# Designing a Nanobody for an Acidic Loop, a Strand and a Greasy Patch

This tutorial follows a nanobody, a single-domain antibody, as its binding loops were altered against a target from Aurantimonadaceae: an extracellular solute-binding protein of family 5, or possibly one domain of it. The site posed a mixed chemical problem. A run of acidic residues led into a strand whose backbone could pair with a binder loop, while a small greasy patch lay close to several arginines. A binder therefore had to satisfy negative charge, positive charge and hydrophobic surface within a small area.

Every structure and every effect on binding described here was computed, and none was measured in a laboratory.

Target sequence: MVLATVALAGCRTDAAPLAVPVGPAPNAAEVRYIRDTGAAIYRRQGFERTRGFVFAEPGRGFAVCLRAPLRDGRLDHTLLILQRRIEGAVSQVEDDATILRAAADVGPCRNRSDWVPA

Starting binder sequence: QVQLVESGGGLVQPGGSLRLSCAASGFDISSYAIGWFRQDPGKEREFVAALNGIRSKTAYADSVKGRFTISRDNAKNTLYLQMNNPKPEDTAVYYCARSDRLRLSTFRETAKYWGQGTQVTVSS

In silico complex, binder last:
């Protein structure tokens, strides 16, 4: 029988690595792209995005949701789908997005609690 | 709802000019790839020109380069096709179309919303 003597490590909660949240998130270049694209879509300040991708897989794309207040106070949702990840430099990225705004298409954006400033 | 309404078609002489308009409603044209196709009866629909409102990029079919110019007026939410020096082979119904994709190189395959079309006839 072997006793584990790592009780000192177990007592120091600040020494345990924090779990990285599951699911990918936009990198800094992608956040810039999303912000610039959303600003062009809404023509308004103060819109929000989801913190992470609402789905992220090859073939389907790398999607975030955007939301912004409409003039009448309702929230507009946009599903913005990157066709590939953006690594921070190159112009072909700007040609690979899909924009969906119809109610039938923005299901992934409804009832979310992970909104952050874009 | 997304609507596209073409206007400005008609009869034009070779070497003249004609300006087509596409009034958009239900969306902001500055946020989408939007452009023009044309079709004669019994033939396949042909790409003419498109622009990407977000990226300020344009693309033209080789058959119209140097003669046609695509442009937009964001304040009027209207897309234009200026047709200079038209030829009889430019005779067609011209359609305005929008894609959800920003990439212009795939606009032929991704165009999803269509107007009713406007007839252009080039005669001698």
């Amino acid at each position: 029988m072997v006793l584990a003597t790592v009780a000192l490590a177990g007592c120091r909660t600040d020494a345990a690595p924090l779990a990285v949240p599951v699911g990918p998130a936009p990198n800094a270049a992608e956040v810039r792209y999303i912000r610039d694209t959303g600003a062009a879509i809404y023509r308004r300040q103060g819109f929000e995005r989801t913190r992470g991708f609402v789905f992220a897989e090859p073939g389907r794309g790398f999607a975030v949701c955007l939301r912004a207040p409409l003039r009448d106070g309702r929230l507009d949702h946009t599903l913005l789908i990157l066709q590939r990840r953006i690594e921070g430099a190159v112009s072909q990225v700007e040609d690979d997005a899909t924009i969906l705004r119809a109610a039938a298409d923005v299901g992934p954006c409804r009832n979310r609690s992970d909104w952050v400033p874009a | 709802q997304v609507q596209l309404v073409e206007s400005g078609g008609g009869l034009v002489q070779p070497g003249g000019s004609l300006r087509l308009s596409c009034a958009a409603s239900g969306f902001d044209i500055s946020s989408y790839a939007i452009g023009w196709f044309r079709q004669d009866p019994g033939k396949e629909r042909e790409f003419v020109a498109a622009l990407n409102g977000i990226r300020s990029k344009t693309a033209y079919a080789d058959s119209v380069k140097g003669r046609f110019t695509i442009s937009r007026d964001n304040a009027k939410n209207t897309l234009y096709l200026q047709m200079n020096n038209p030829k009889p082979e430019d005779t067609a119904v011209y359609y305005c179309a929008r894609s959800d994709r920003l990439r212009l190189s795939t606009f032929r395959e991704t165009a999803k919303y269509w107007g009713q079309g406007t007839q252009v006839t080039v005669s001698s």

Residues are numbered sequentially along each chain, so binder numbers do not follow an antibody numbering scheme.

In the starting model, the third binding loop (CDR3) did much of the work. The binder's Asp100, Leu102 and Arg103 made backbone-to-backbone hydrogen bonds with the target's Ile99, Ala97 and Asp95, respectively. From CDR1, the binder's Ser30 hydrogen-bonded to the target's Arg43. From CDR2, Ile54 lay against Ala40, and Arg55 hydrogen-bonded to Tyr33 and Thr37. Each candidate below was built on the current lead, which at first was this starting design.

## 1. S31D with R101T

The first candidate carried two mutations. Ser31, in CDR1, made only slight contact with the target's Ile41 and Ile99. The binder's Arg101, in CDR3, rested against Gln83 and Thr98.

If S31D and R101T were introduced together into the binder, binding to the target was predicted to weaken greatly. The starting design remained the current lead. The model could not place the altered interface reliably, so no new contacts can be read from it. Replacing Arg101 with Thr removed a long, positively charged side chain near an acidic loop, which may have contributed, but the pair does not show which mutation did the harm.

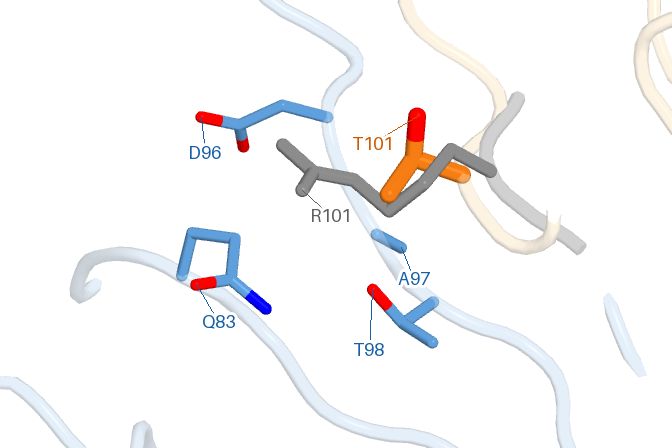
Close-up of R101T near the target's Gln83, Asp96, Ala97 and Thr98, with the old side chain gray, the new one orange and the target's residues blue. In every panel, a dashed line is a polar contact in that particular model; some don't hold up in repeat predictions, and the text doesn't count them.

## 2. D100M

The binder's Asp100, in CDR3, paired backbone to backbone with the target's Ile99 and lay against Leu100. D100M exchanged its charged side chain for a longer, nonpolar one.

The predicted outcome of D100M for engagement of the target was a large loss, and the lead did not change. No dependable placement emerged for Met100. The loss of negative charge is one possible reason, though the model offers no contacts with which to test it.

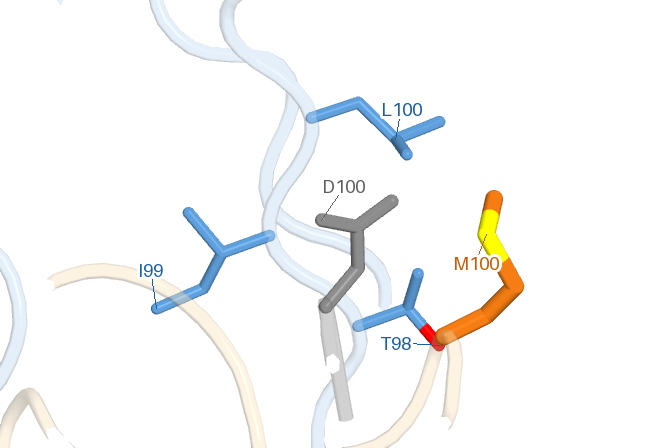
Close-up of D100M beside the target's Thr98, Ile99 and Leu100.

## 3. N52T with R55Y

This candidate altered CDR2 twice. Asn52 had no lasting contact with the target, while Arg55 hydrogen-bonded to the target's Tyr33 and Thr37.

When introduced together into this binder, N52T and R55Y were predicted to impair binding to the target severely. The starting design stayed in place as the current lead. The new side chains could not be positioned with confidence. Tyr can hydrogen-bond but lacks the positive charge of Arg, a plausible handicap near acidic residues; even so, the effects of the two mutations cannot be separated.

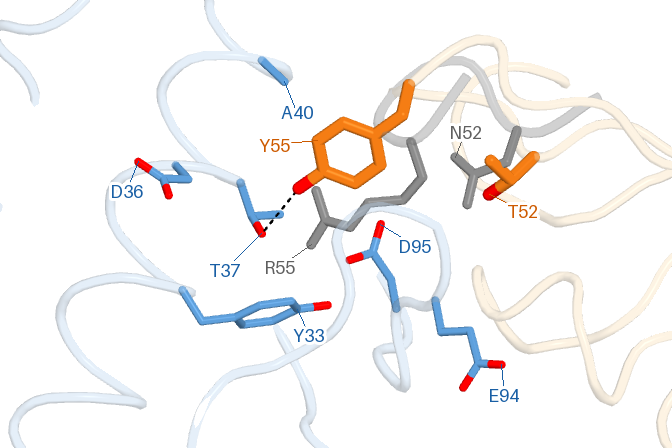
Close-up of R55Y and N52T near the target's Tyr33, Asp36, Thr37, Ala40, Glu94 and Asp95.

## 4. L102I

The binder's Leu102, in CDR3, lay against the target's Ala97 and Ile99 and shared a backbone-to-backbone hydrogen bond with Ala97. L102I kept the side chain's size and greasiness but moved its branch point.

Probably, by the model's estimate, L102I left the binder binding the target much more tightly. It was carried forward in the new current lead. Ile102 kept all of those contacts, and the binder's Arg55 now also lay against Asp95. The change in side-chain shape may have helped the loop settle, but the contacts alone do not account for so large a predicted gain.

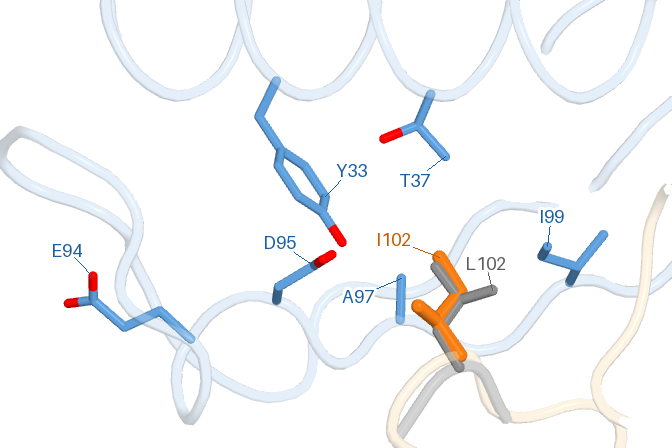
Close-up of L102I near the target's Tyr33, Thr37, Glu94, Asp95, Ala97 and Ile99.

## 5. R101K with R103M

Two CDR3 arginines were changed at once. In the current lead, the binder's Arg101 lay against Gln83 and Thr98 and formed a salt bridge with Asp96. Arg103 made contact with Val93 and Asp96.

If R101K and R103M were introduced together into the binder, binding to the target was predicted to weaken greatly. The L102I design remained the current lead. Neither new side chain had a trustworthy position. Lys101 preserved the positive charge, whereas Met103 removed one from the neighborhood of the acidic loop, a possible cause that this double mutation cannot isolate.

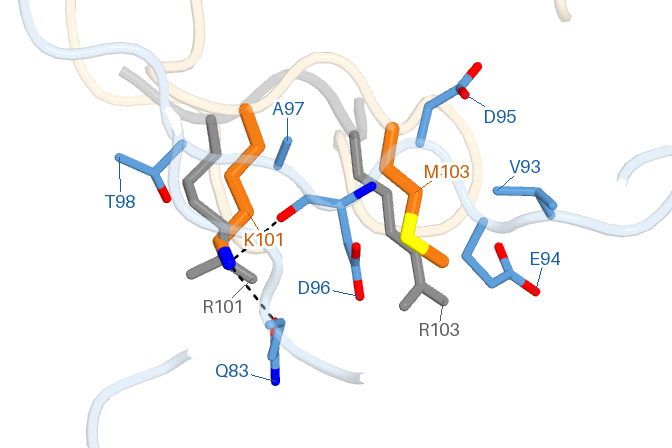
Close-up of R103M and R101K near the target's Gln83, Val93, Glu94, Asp95, Asp96, Ala97 and Thr98.

## 6. S31I

In the current lead, Ser31 of CDR1 only grazed the target's Ile41, Ile99 and Arg101. S31I replaced this small polar residue with a larger, greasy one.

The predicted outcome of S31I for engagement of the target was a clear improvement. The mutation was carried forward, giving a lead with both S31I and L102I. Ile31 now nestled against Ile41 and Ile99, and the binder's Arg103 gained a salt bridge with Asp96. The likely reason is hydrophobic: a greasy side chain suits a surface lined with isoleucines better than Ser does.

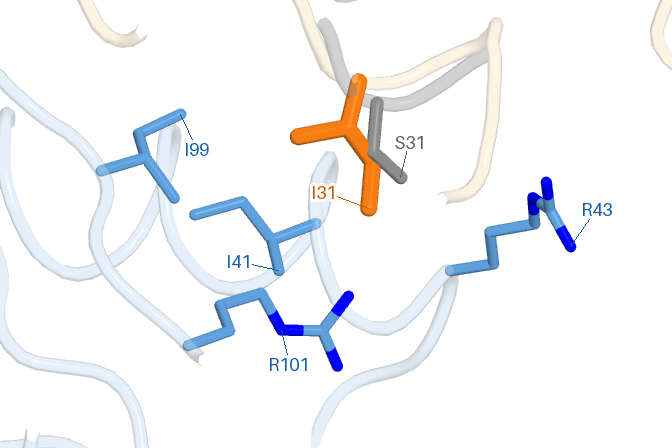
Close-up of S31I near the target's Ile41, Arg43, Ile99 and Arg101.

## 7. R103G

The binder's Arg103 now touched Val93 and Asp96 and formed a salt bridge with Asp96. R103G deleted the whole side chain.

When introduced into this binder, R103G was predicted to have next to no effect on binding to the target. The current lead was retained. Gly103 made a hydrogen bond to Asp96 through its backbone. Elsewhere, the binder's Tyr32 hydrogen-bonded to the backbone of Ile99, Arg101 hydrogen-bonded to Gln83, and Ile102 touched Asp96. These gains may have offset the lost charge.

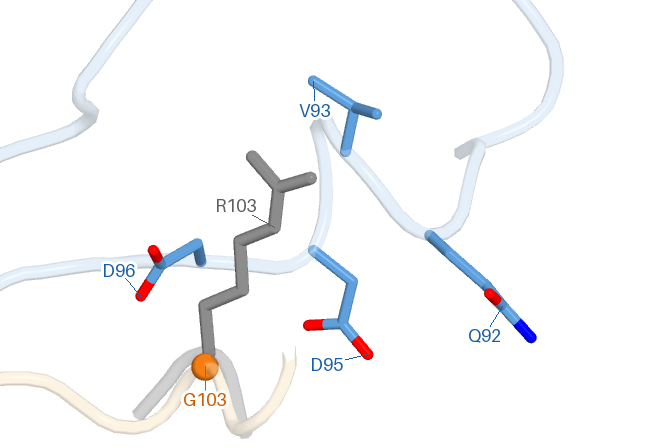
Close-up of R103G near the target's Gln92, Val93, Asp95 and Asp96.

## 8. S30Q

Ser30, in CDR1, hydrogen-bonded to the target's Arg43. S30Q supplied a longer side chain that was still polar and uncharged.

Probably, according to the prediction, S30Q left the binder binding the target about as tightly as before, so the lead stood. Gln30 also hydrogen-bonded to Arg43, while the binder's Ile54 came to rest against Ile41. Keeping a polar, uncharged group beside Arg43 probably explains why so little changed.

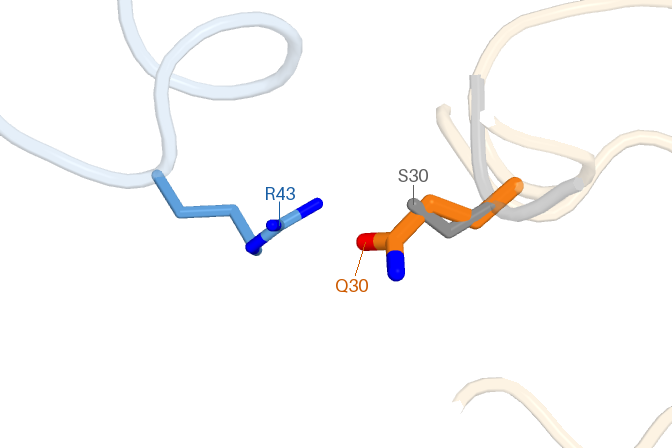
Close-up of S30Q beside the target's Arg43.

## 9. D100L

The binder's Asp100 still paired with the backbone of Ile99 and lay against Leu100. D100L placed a greasy side chain there.

If D100L was introduced into the binder, binding to the target was predicted to weaken, and the lead was kept. Leu100 on the binder preserved both contacts, and Tyr32 gained a hydrogen bond to the backbone of Ile99. However, the salt bridge between the binder's Arg103 and Asp96 disappeared. That lost charge pairing may have contributed to the predicted decline.

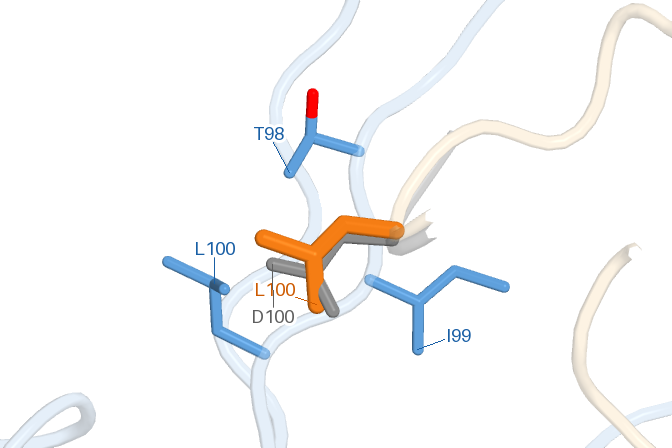
Close-up of D100L beside the target's Thr98, Ile99 and Leu100.

## 10. S56G with I102L

Here, one mutation in CDR2 joined one in CDR3. Ser56 had no steady contact with the target. Ile102 lay against Ala97 and Ile99 and paired with the backbone of Ala97; I102L restored the residue found there in the starting design.

The predicted outcome of S56G with I102L for engagement of the target was an improvement. Both mutations were carried forward, so the lead now had Ile31, Gly56 and Leu102. Leu102 kept its backbone pairing and touched Asp95 and Ile99. The binder's Asn52 gained a hydrogen bond to Asp95, and Arg103 gained a salt bridge with Glu94. Some contacts were given up: Ile31 no longer touched Ile99, and Arg101 no longer touched Thr98. Gly56 itself met nothing steadily. Stronger engagement of the acidic loop could explain the gain, but the credit cannot be divided between the two mutations.

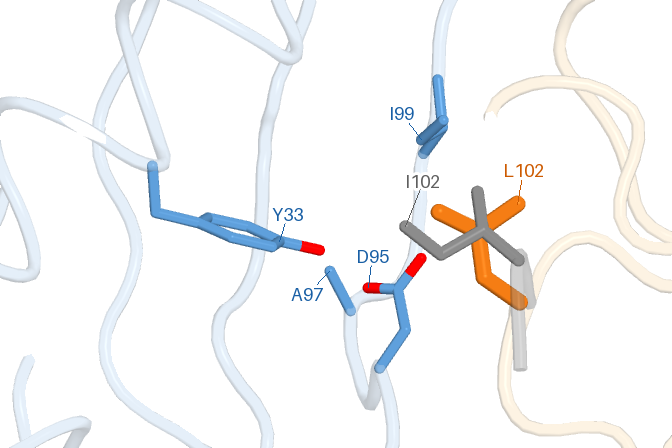
Close-up of I102L near the target's Tyr33, Asp95, Ala97 and Ile99.

## 11. D100W

D100W brought a large aromatic side chain to the CDR3 position that paired with the backbone of Ile99 and lay against Leu100.

When introduced into this binder, D100W was predicted to impair binding to the target. The lead was unchanged. Trp100 kept both contacts, so they do not explain the decline. As with Met and Leu at this position, the negative charge was gone, which may matter in a way these contacts do not reveal.

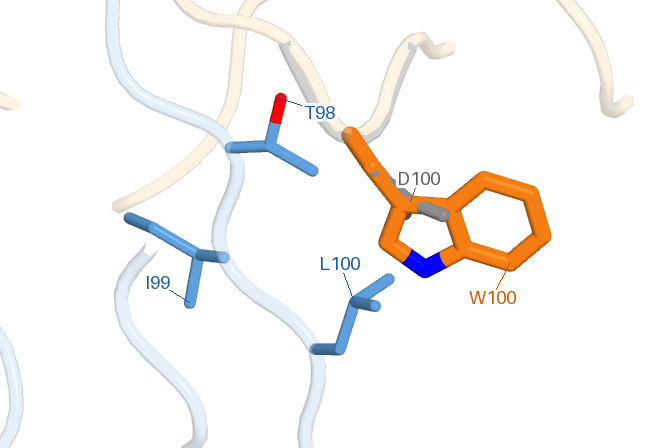
Close-up of D100W beside the target's Thr98, Ile99 and Leu100.

## 12. I31D with G56D

This candidate placed an acidic residue in each of two loops. Ile31 lay against the target's Ile41 and Arg101, while Gly56 had no steady contact.

Probably, as modelled, I31D and G56D together left the binder binding the target far less tightly, and neither was adopted. Asp31 formed salt bridges with the target's Arg43 and Arg101, but contact with Ile41 was lost. Asp56 touched nothing steadily, and the binder's Ser105 lost its backbone hydrogen bond to Glu94. The new salt bridges evidently did not compensate in the prediction; losing the greasy contact may be part of the reason, though Asp56 clouds the comparison.

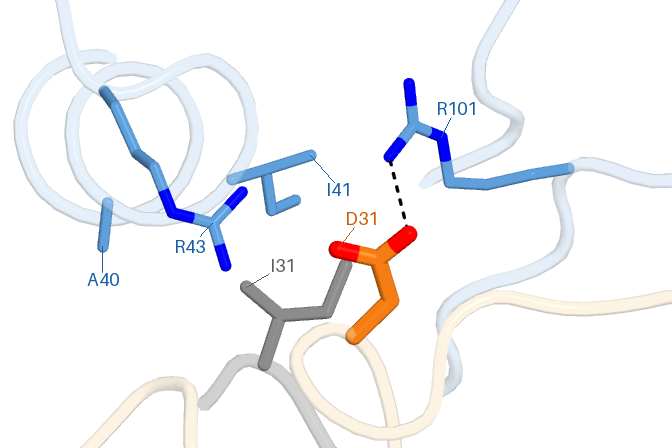
Close-up of I31D near the target's Ala40, Ile41, Arg43 and Arg101.

## 13. L102E with R103E

Two neighboring CDR3 residues became acidic. Leu102 touched Asp95 and Ile99 and paired with the backbone of Ala97. Arg103 formed salt bridges with Glu94 and Asp96 and paired with the backbone of Asp95, despite sitting near the like-charged Arg84 of the target.

If L102E and R103E were introduced together into the binder, binding to the target was predicted to weaken greatly. The lead remained as it was. Glu102 kept only the backbone bond to Ala97, and Glu103 only touched Asp95. The binder's Arg55 lost its salt bridge with Asp95, and Ser105 lost its hydrogen bonds to Glu94. Repulsion between the new acids and the acidic loop is the likely reason for the pair's poor showing.

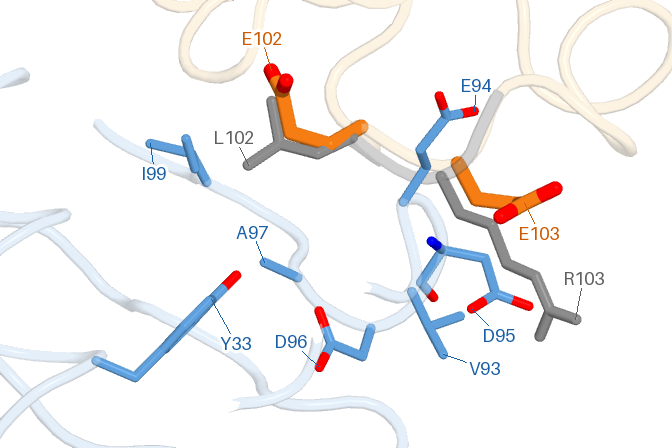
Close-up of R103E and L102E near the target's Tyr33, Val93, Glu94, Asp95, Asp96, Ala97 and Ile99.

## 14. R55L with R103K

In CDR2, Arg55 hydrogen-bonded to Thr37 and formed a salt bridge with Asp95. In CDR3, Arg103 had salt bridges with Glu94 and Asp96. R55L removed a charge, while R103K retained one.

The predicted outcome of R55L with R103K for engagement of the target was a loss, and the lead held. Leu55 touched Gln92 and Asp95 without a salt bridge. Lys103 kept both of its salt bridges and its backbone pairing, but its contact with Glu94 became less extensive. Ser105 also lost its hydrogen bonds to Glu94. The missing charge at position 55 is a reasonable suspect, though not an isolated one.

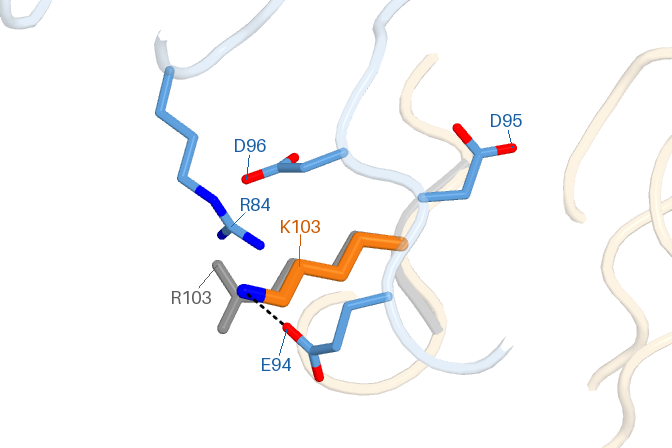
Close-up of R103K near the target's Arg84, Glu94, Asp95 and Asp96.

## 15. R101D

The binder's Arg101 lay against Gln83 and formed a salt bridge with Asp96, although the target's Arg84 was close by. R101D reversed its charge.

When introduced into this binder, R101D was predicted to impair binding to the target severely, and it was not carried forward. Asp101 hydrogen-bonded to Thr98, but the salt bridge was gone. Placing a negative charge near the acidic Asp96 probably replaced attraction with repulsion. Because this mutation stood alone, the predicted loss belongs to position 101.

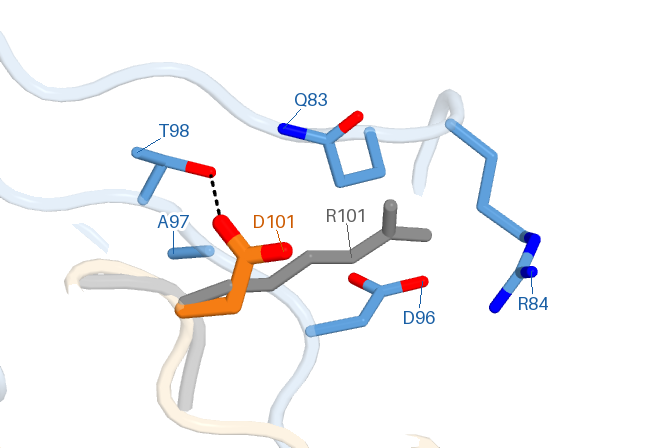
Close-up of R101D near the target's Gln83, Arg84, Asp96, Ala97 and Thr98.

## 16. R101K with L104A

R101K kept the positive charge at the same CDR3 position, while L104A trimmed a greasy side chain that made only marginal contact with Glu94.

Probably, by prediction, R101K and L104A together left the binder binding the target far less tightly; the lead survived. Lys101 kept the salt bridge with Asp96 and added hydrogen bonds to Thr98 and the backbone of Asp96. Ala104 had no steady contact. Meanwhile, Asn52 lost its bond to Asp95, and Arg55 lost its bond to Thr37. These losses may have contributed, but the contacts do not fully explain the size of the decline, nor show which mutation caused it.

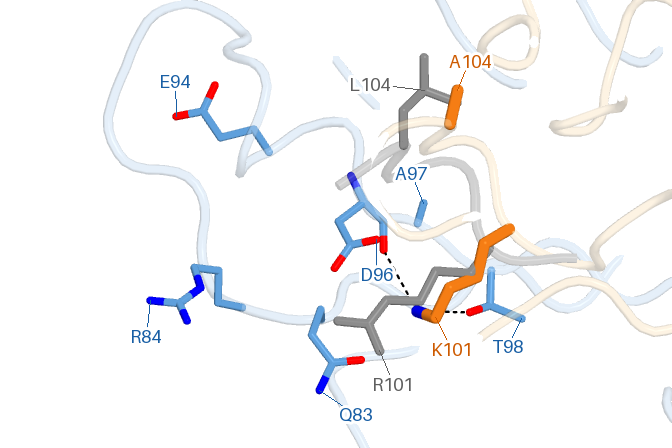
Close-up of R101K and L104A near the target's Gln83, Arg84, Glu94, Asp96, Ala97 and Thr98.

## 17. R103P with S105P

Two prolines entered CDR3. Arg103 had salt bridges with Glu94 and Asp96 and a backbone pairing with Asp95. Ser105 hydrogen-bonded to Glu94 through both its backbone and its side chain.

If R103P and S105P were introduced together into the binder, binding to the target was predicted to weaken, and the lead was retained. Pro103 still touched Asp96, but its salt bridges and backbone pairing were absent. Pro105 had no steady contact. Proline has no backbone N–H to offer and carries no charge, so the loss of polar contacts is a likely reason, shared between the two mutations.

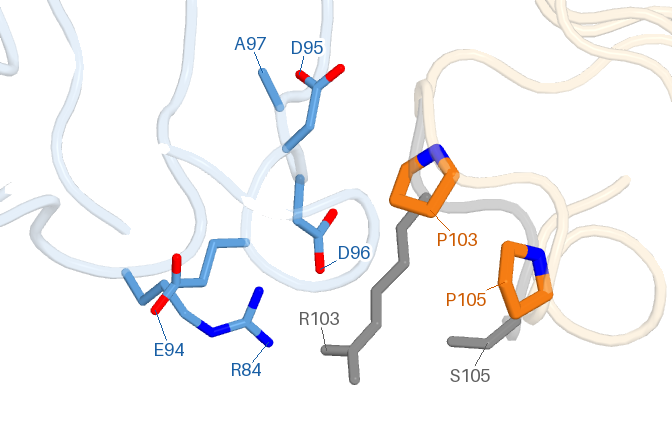
Close-up of R103P and S105P near the target's Arg84, Glu94, Asp95, Asp96 and Ala97.

## The final design

The best design overall was the lead established by S56G with I102L. It differed from the starting binder by S31I and S56G, since position 102 had returned to Leu. Its binding was predicted to be far better than that of the starting design, and its modelled interface was confident.

Final binder sequence: QVQLVESGGGLVQPGGSLRLSCAASGFDISIYAIGWFRQDPGKEREFVAALNGIRGKTAYADSVKGRFTISRDNAKNTLYLQMNNPKPEDTAVYYCARSDRLRLSTFRETAKYWGQGTQVTVSS

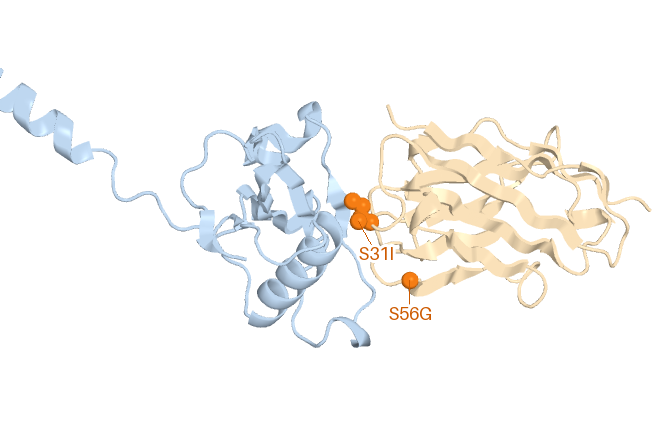
The whole final complex, with the target pale blue, the binder pale orange and the side chains that differ from the start shown as orange spheres.

## What this target wants from a binder

The predictions favored positive charge facing the target's Glu94, Asp95 and Asp96. Binder position 101 gave the clearest case: Asp alone was strongly unfavorable. Thr and Lys also appeared in much weaker candidates, but always alongside another mutation, so Arg is the safest choice rather than a proven requirement. At 55, Arg was favored for its contacts with Thr37 and Asp95, though its replacements were never tested alone. Arg also suited 103, yet Gly was tolerated there in an earlier lead; Glu and Pro appeared only in weaker double mutants.

At 31, the predictions favored a greasy side chain against Ile41, with Ile clearly preferred to Ser. Asp fared poorly there, but only in company. At 102, a medium-sized greasy residue fit beside Ile99 while its backbone paired with Ala97. Whether Ile or Leu is better seems to depend on the surrounding design, and Glu is best avoided, with the caution that it was tried only beside another new acid.

At 100, Asp was favored over Met, Leu and Trp, even though the contacts do not say why. Position 30 accepted either Ser or Gln beside Arg43. Gly56 belonged to the best design, but its own contribution remains unresolved. Overall, the predictions favored keeping the CDR3 backbone pairing, matching arginines to the acidic loop and greasy side chains to the isoleucines, and keeping new acids away from Glu94, Asp95 and Asp96.